# Side-chain changes in a minibinder against a Catellatospora DUF427 protein

The target is a DUF427 domain-containing protein from Catellatospora, possibly a single domain of the full protein. The binder is an 87-residue minibinder.

Target sequence: MRVRALWRGTVLADGPDTVRRDGAVYFPREAVRWAHLRPSGTRTLCPWKGVAVYYTAEAGGATGRDLAWSYRYPWPWAWRLRRRVAFGPPVTLEPVAPRADPSGPSARA

Starting design: QVNPPPLPPLRITVATLDAIQAHLLRVREAVRSGRMGELAPRERFEARSADGRRRIELETDGDRLHVRRYLESGELRFAASGSLRAQ

Predicted structure:
Amino acid sequence: MRVRALWRGTVLADGPDTVRRDGAVYFPREAVRWAHLRPSGTRTLCPWKGVAVYYTAEAGGATGRDLAWSYRYPWPWAWRLRRRVAFGPPVTLEPVAPRADPSGPSARA
Amino acid sequence: QVNPPPLPPLRITVATLDAIQAHLLRVREAVRSGRMGELAPRERFEARSADGRRRIELETDGDRLHVRRYLESGELRFAASGSLRAQ
Repeated sequence: MRVRALWRGTVLADGPDTVRRDGAVYFPREAVRWAHLRPSGTRTLCPWKGVAVYYTAEAGGATGRDLAWSYRYPWPWAWRLRRRVAFGPPVTLEPVAPRADPSGPSARA
Repeated sequence: QVNPPPLPPLRITVATLDAIQAHLLRVREAVRSGRMGELAPRERFEARSADGRRRIELETDGDRLHVRRYLESGELRFAASGSLRAQ
């Protein structure tokens, strides 16, 4: 399923091949709009995933510190997350799935 | 406080984070190149949560990584391990 990450009207990431893990959506590197992200120097340790590095988002003259993170070398059991990027609030996520027929059996009138 | 990951991160010192990352990179490179004899037999790291009550121990043993999380009582909360060779 294709997902889009939006912040202040700017697309920070958009693409298929996302991985959902522990309440976050992880985009492959090629789906990320790197022109809007800069390494922040912030790092944290997640017991289940490894060491996360963070990025500051920049768009439309605004700066959003540590809105994105990535596991460059996750633990072996979390290896699917390697080099993927996730976004937290206030970044919003929009699924970009093909819209079901609005008149389908389960659609509201 | 920094809290973008949806799971509770552990605050650890920059020096400890650098040591962990440098060690894992060294292990992966040795595995990739087939030079396992260049690795220390065993290395161990400790990280604590910001409130000091949660402790994580990381240990490399050859090409295997062990991660252990302990309760404040000292009891093991969970443990996991896996091979760095298969990555």

All structures here, and all judgments of how a change affects binding, are computed rather than measured.

In the starting design, the binder's N-terminal loop runs past target W69 and W48, and its L10 forms a backbone hydrogen bond with target L45. The first helix follows. At one end, binder L17, D18 and Q21 gather around target R43; farther along, binder L24, L25 and R28 meet an aromatic patch of target Y73, W75 and W79. The binder's strands lay hydrophobic side chains against target P47, W48, W75, P76 and W77.

Each mutant carries one change and is compared with the template, the best design up to that point.

## L to V at position 65

L to V at position 65 is predicted to be neutral for binding. In the binder's third strand, leucine touches target W75 and P76, whereas the shorter valine reaches only P76. The binder shifts, and its L10 loses the hydrogen bond to target L45. These losses appear tolerable, but nothing is gained and the template keeps leucine.

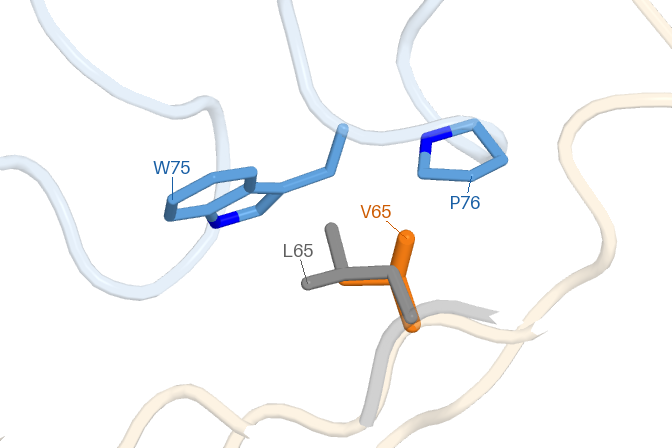
L to V at position 65 beside target W75 and P76, with the old side chain gray, the new one orange and target residues blue. Throughout, dashed lines are the polar contacts of just the one model drawn; the description keeps to bonds found in a majority of the models.

## L to R at position 25

This mutant is expected to bind the target far more avidly than the template. Leucine in the first helix rests on target Y73, while arginine finds no lasting partner. As the binder repositions, its V67 gains target P47 and its R28 leaves target W79. The benefit may come from the new placement, or from a polar side chain suiting a partly exposed site, though the contacts do not explain its size. The mutant becomes the template.

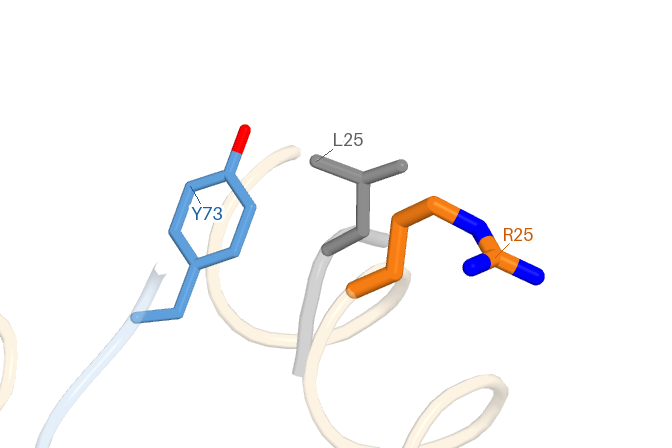
L to R at position 25, with target Y73.

## S to D at position 83

For S to D at position 83, the computed call is strongly unfavorable. Either side chain, in the fourth strand, only grazes target P76. Elsewhere, binder R28 trades target Y73 for W79, binder R25 settles on Y73, and binder V67 loses target P47. A carboxylate may be costly near this nonpolar surface, but the local contacts offer no clear cause. Serine stays.

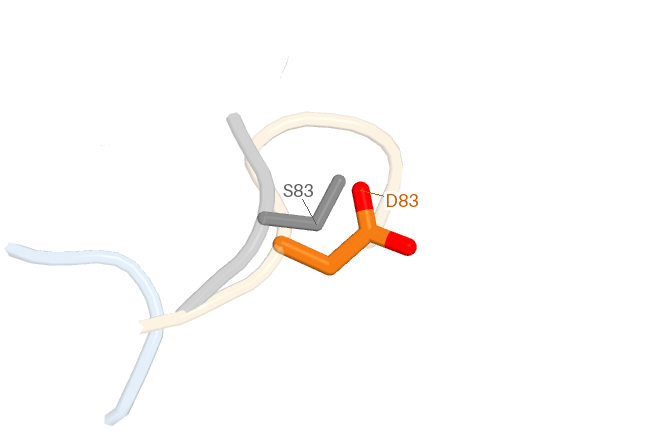
S to D at position 83, with no target residue near enough to be drawn.

## Q to E at position 21

With Q to E at position 21, the modelled interaction is weakened. Glutamine in the first helix hydrogen-bonds to target R43 and lies against V51. Glutamate keeps the V51 contact and forms salt bridges with target R43 and R72, while binder R28 gains contacts with target P74 and W79. However, binder V67 and F78 both lose target P47. Surface salt bridges must repay the cost of stripping water from their charges, and these may not make up for the lost packing. Glutamine is retained.

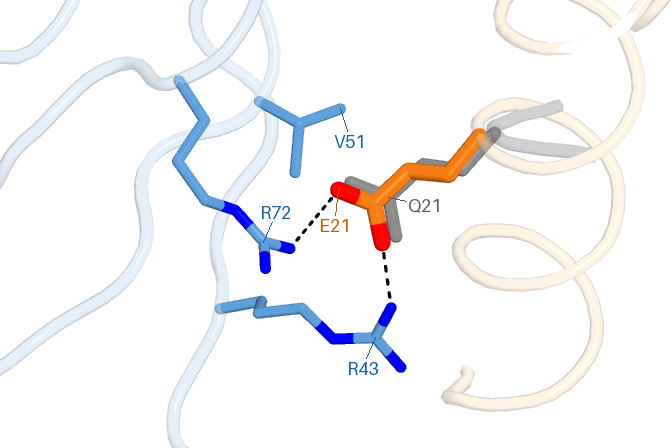
Q to E at position 21, with target R43, V51 and R72.

## F to L at position 78

This change is predicted to be unfavorable for binding. Phenylalanine in the fourth strand spans target P47 and W48, but leucine touches only W48. Aromatic faces pack well against proline rings, which probably explains why hydrophobicity alone falls short. The template keeps phenylalanine.

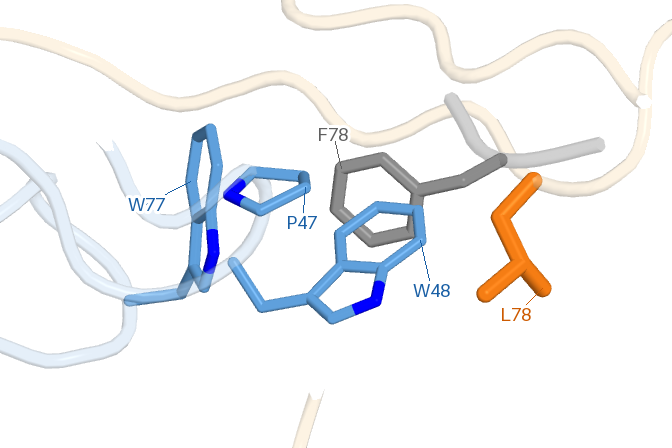
F to L at position 78, with target P47, W48 and W77.

## P to A at position 4

The alanine mutant is expected to bind much as the template does. Proline in the N-terminal loop has no persistent target contact, and alanine merely brushes target W69, so little seems to be at stake. The change is not carried forward.

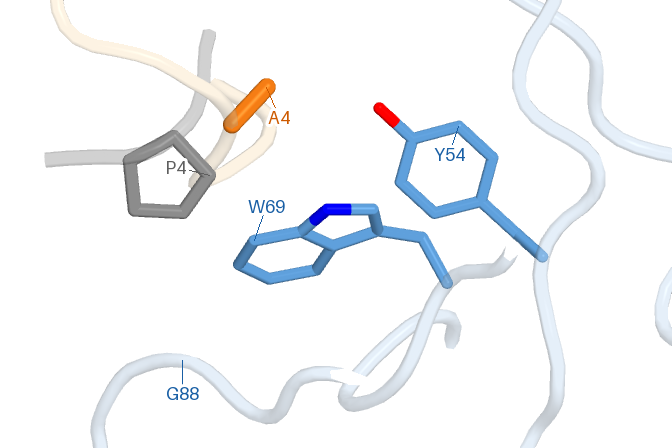
P to A at position 4, with target Y54, W69 and G88.

## A to L at position 47

The prediction for A to L at position 47 is unfavorable. Alanine in the binder's first strand scarcely reaches target L45, and leucine packs against it. The binder moves and picks up several contacts, but its Q21 loses the hydrogen bond to target R43 and its R28 leaves target Y73. The added bulk may push the binder into a poorer fit. Alanine stays.

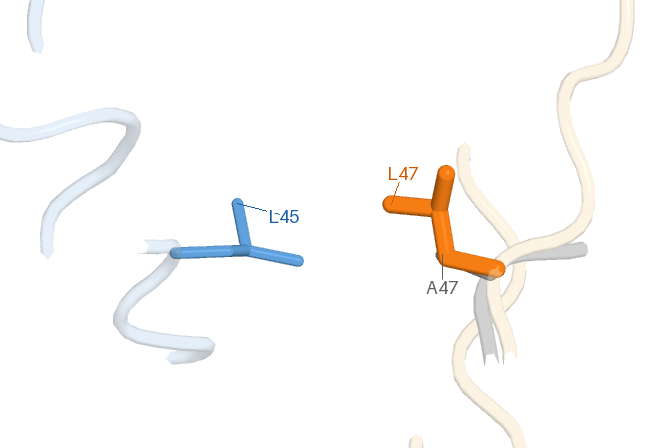
A to L at binder position 47, with target L45.

## L to Y at position 24

In the tyrosine mutant, the computed interaction is strengthened. Leucine in the first helix touches only target W75. Tyrosine lies against target Y73, P74, W75 and P76, and hydrogen-bonds to the P74 backbone. A broad ring with a polar tip seems well matched to this aromatic, proline-rich loop.

The accompanying shift brings binder L17 onto target T44 and L45, and binder R25 onto target Y73. It costs the hydrogen bond from binder Q21 to target R43, as well as the packing of binder V67 and L84 on target P47 and P76, respectively. This mutant becomes the template.

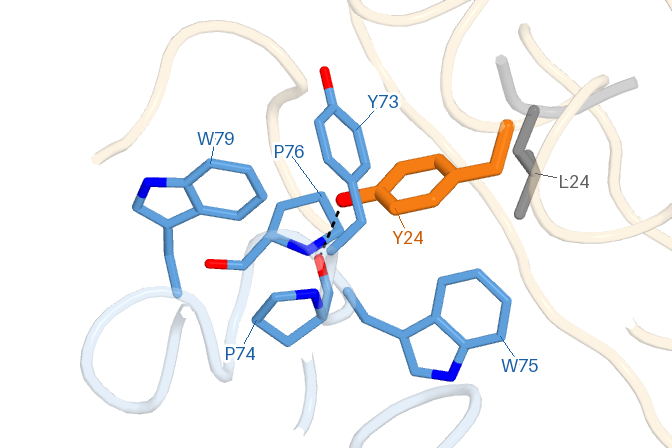
L to Y at position 24, with target Y73, P74, W75, P76 and W79.

## Q to T at position 1

Q to T at position 1 is modelled as neutral for binding. The terminal glutamine makes only glancing contact with target D22, and threonine makes none that lasts, as befits a loose chain end. The template is unchanged.

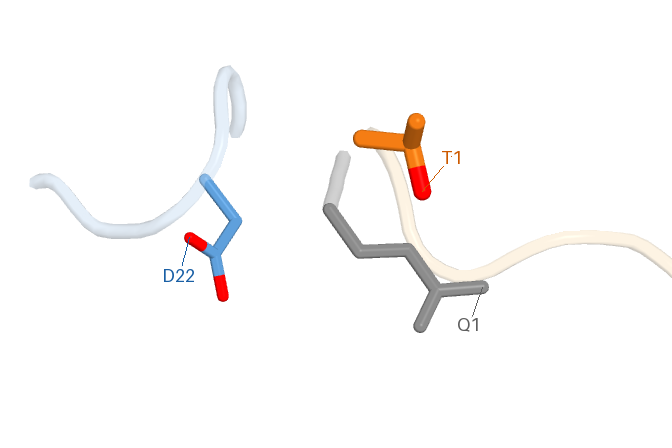
Q to T at position 1 near target D22, with the old binder superimposed on the new pose.

## Y to Q at position 24

This mutant is predicted to bind far less avidly than the template. Glutamine still touches target Y73 and W75, adds G50, and hydrogen-bonds to the backbone of V51 and Y73, but gives up P74 and P76. Despite some new packing by binder P4 and I20, binder L17 and I56 lose target L45, and binder R28 loses its hydrogen bond to target Y73. New hydrogen bonds apparently cannot replace the ring's broad coverage, which leucine also lacks. Tyrosine is retained.

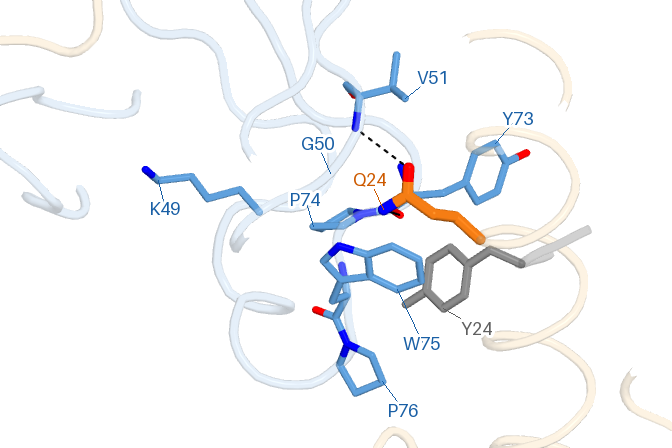
Y to Q at position 24, with target G50, V51 and Y73 through P76.

## Q to R at position 21

For Q to R at position 21, the computed verdict is unfavorable. Glutamine in this template rests on target V51. Arginine loses that contact and brings a positive charge near target R43, making repulsion a likely cause. Neither charge tried here matches the neutral amide, which stays.

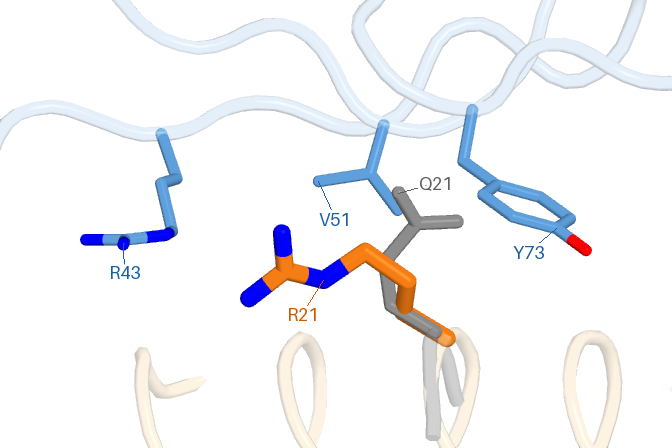
Q to R at position 21, with target R43, V51 and Y73.

## R to V at position 28

With R to V at position 28, the predicted interaction is greatly weakened. From the first helix, arginine hydrogen-bonds to target Y73 and lies against both Y73 and W79. Valine keeps only the packing on Y73, and binder L17 loses target L45. The site seems to need arginine's reach and polar end, so the template keeps it.

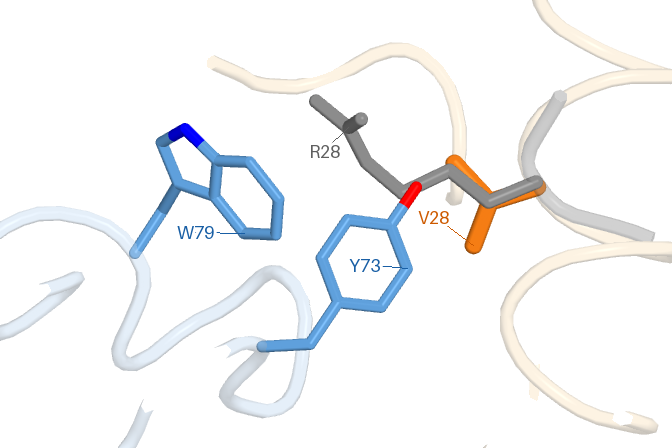
R to V at position 28, with target Y73 and W79.

## P to L at position 5

This change is computed to be neutral for binding. Proline in the N-terminal loop has no stable partner, while leucine reaches target W69. A contact from a presumably flexible segment may barely repay the cost of ordering it. Proline stays.

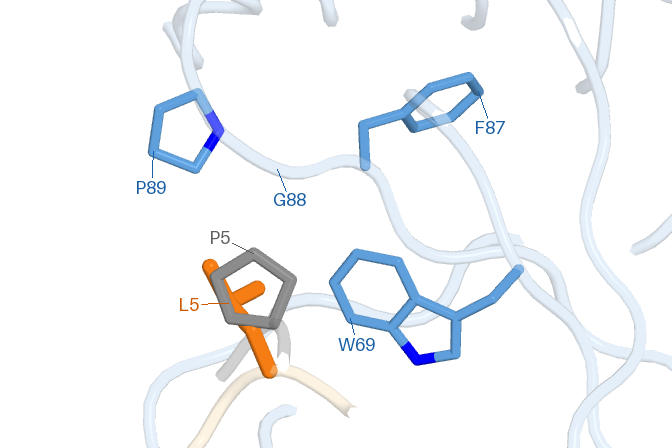
P to L at position 5, with target W69, F87, G88 and P89.

## E to F at position 29

The phenylalanine mutant is expected to bind less avidly than the template. Glutamate in the first helix just skims target Y73, and phenylalanine establishes no contact. Leaving a hydrophobic ring exposed may be the penalty, although the contacts say little. The change is dropped.

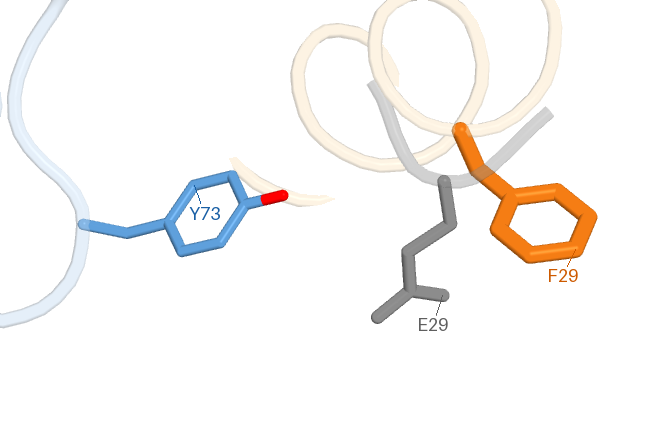
E to F at position 29, with target Y73.

## D to Y at position 18

The predicted effect of D to Y at position 18 is neutral. Aspartate in the first helix forms a salt bridge with target R43, and tyrosine has no enduring target contact. The ion pair therefore seems to contribute little overall. The template keeps aspartate.

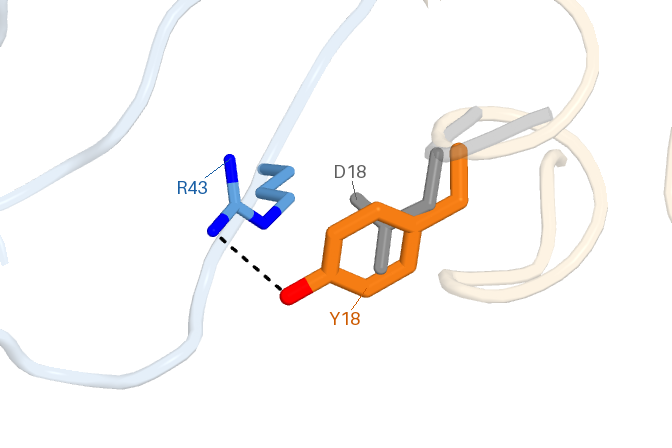
D to Y at position 18, with target R43.

## L to A at position 17

In the alanine mutant, the modelled interaction is strengthened. Leucine in the first helix touches target R43, T44, L45 and V51, and alanine touches only R43. Yet binder R11 now meets target T42, and binder I12 packs against target R43 and forms a backbone-to-backbone hydrogen bond with it. The smaller side chain probably lets the binder's loop close onto this target strand. That appears to outweigh losing the binder's D18 salt bridge and its L65 contact with target P76. The change is kept.

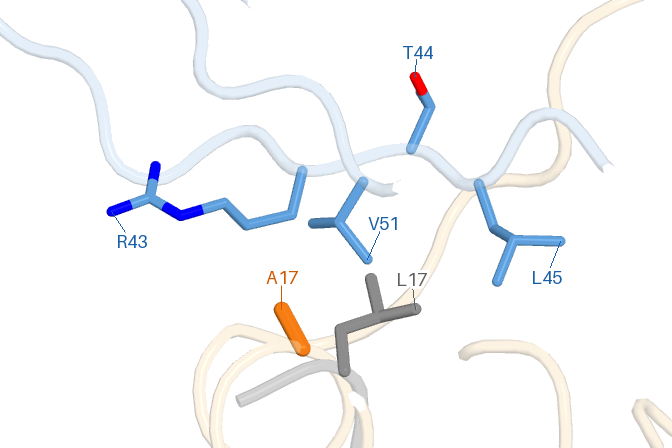
L to A at position 17, with target R43, T44, L45 and V51.

## The resulting design

The best design combines L to R at position 25, L to Y at position 24 and L to A at position 17. It is predicted to bind far better than the starting design, and its interface is modelled with confidence.

Final design: QVNPPPLPPLRITVATADAIQAHYRRVREAVRSGRMGELAPRERFEARSADGRRRIELETDGDRLHVRRYLESGELRFAASGSLRAQ

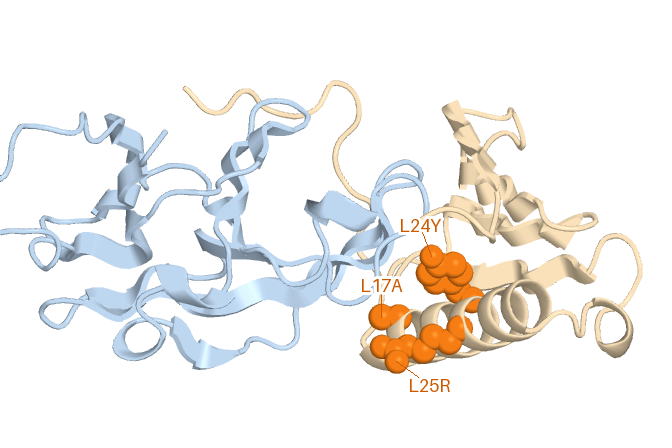
The whole final complex, with the target pale blue, the binder pale orange and side chains that differ from the start as orange spheres.

## What this target wants from a binder

Against the target's aromatic patch from Y73 to W79, the predictions favor tyrosine at binder position 24 and arginine at 28, each combining packing with a hydrogen bond, and they prefer arginine to leucine at 25. Along target T42 to L45, they favor backbone pairing by binder L10 and I12, with a small residue at 17 that seems to leave room for it. Over target P47 and W48, they favor an aromatic ring at binder position 78, set in a hydrophobic sheet face that also covers target W75 and W77.

On the binder, the predictions argue against either charge in place of glutamine at 21, aspartate at 83, leucine's bulk at 47 and phenylalanine at 29. They are indifferent to the changes tried at 1, 4, 5, 18 and 65. An added contact or salt bridge is best judged together with what it displaces elsewhere in the interface.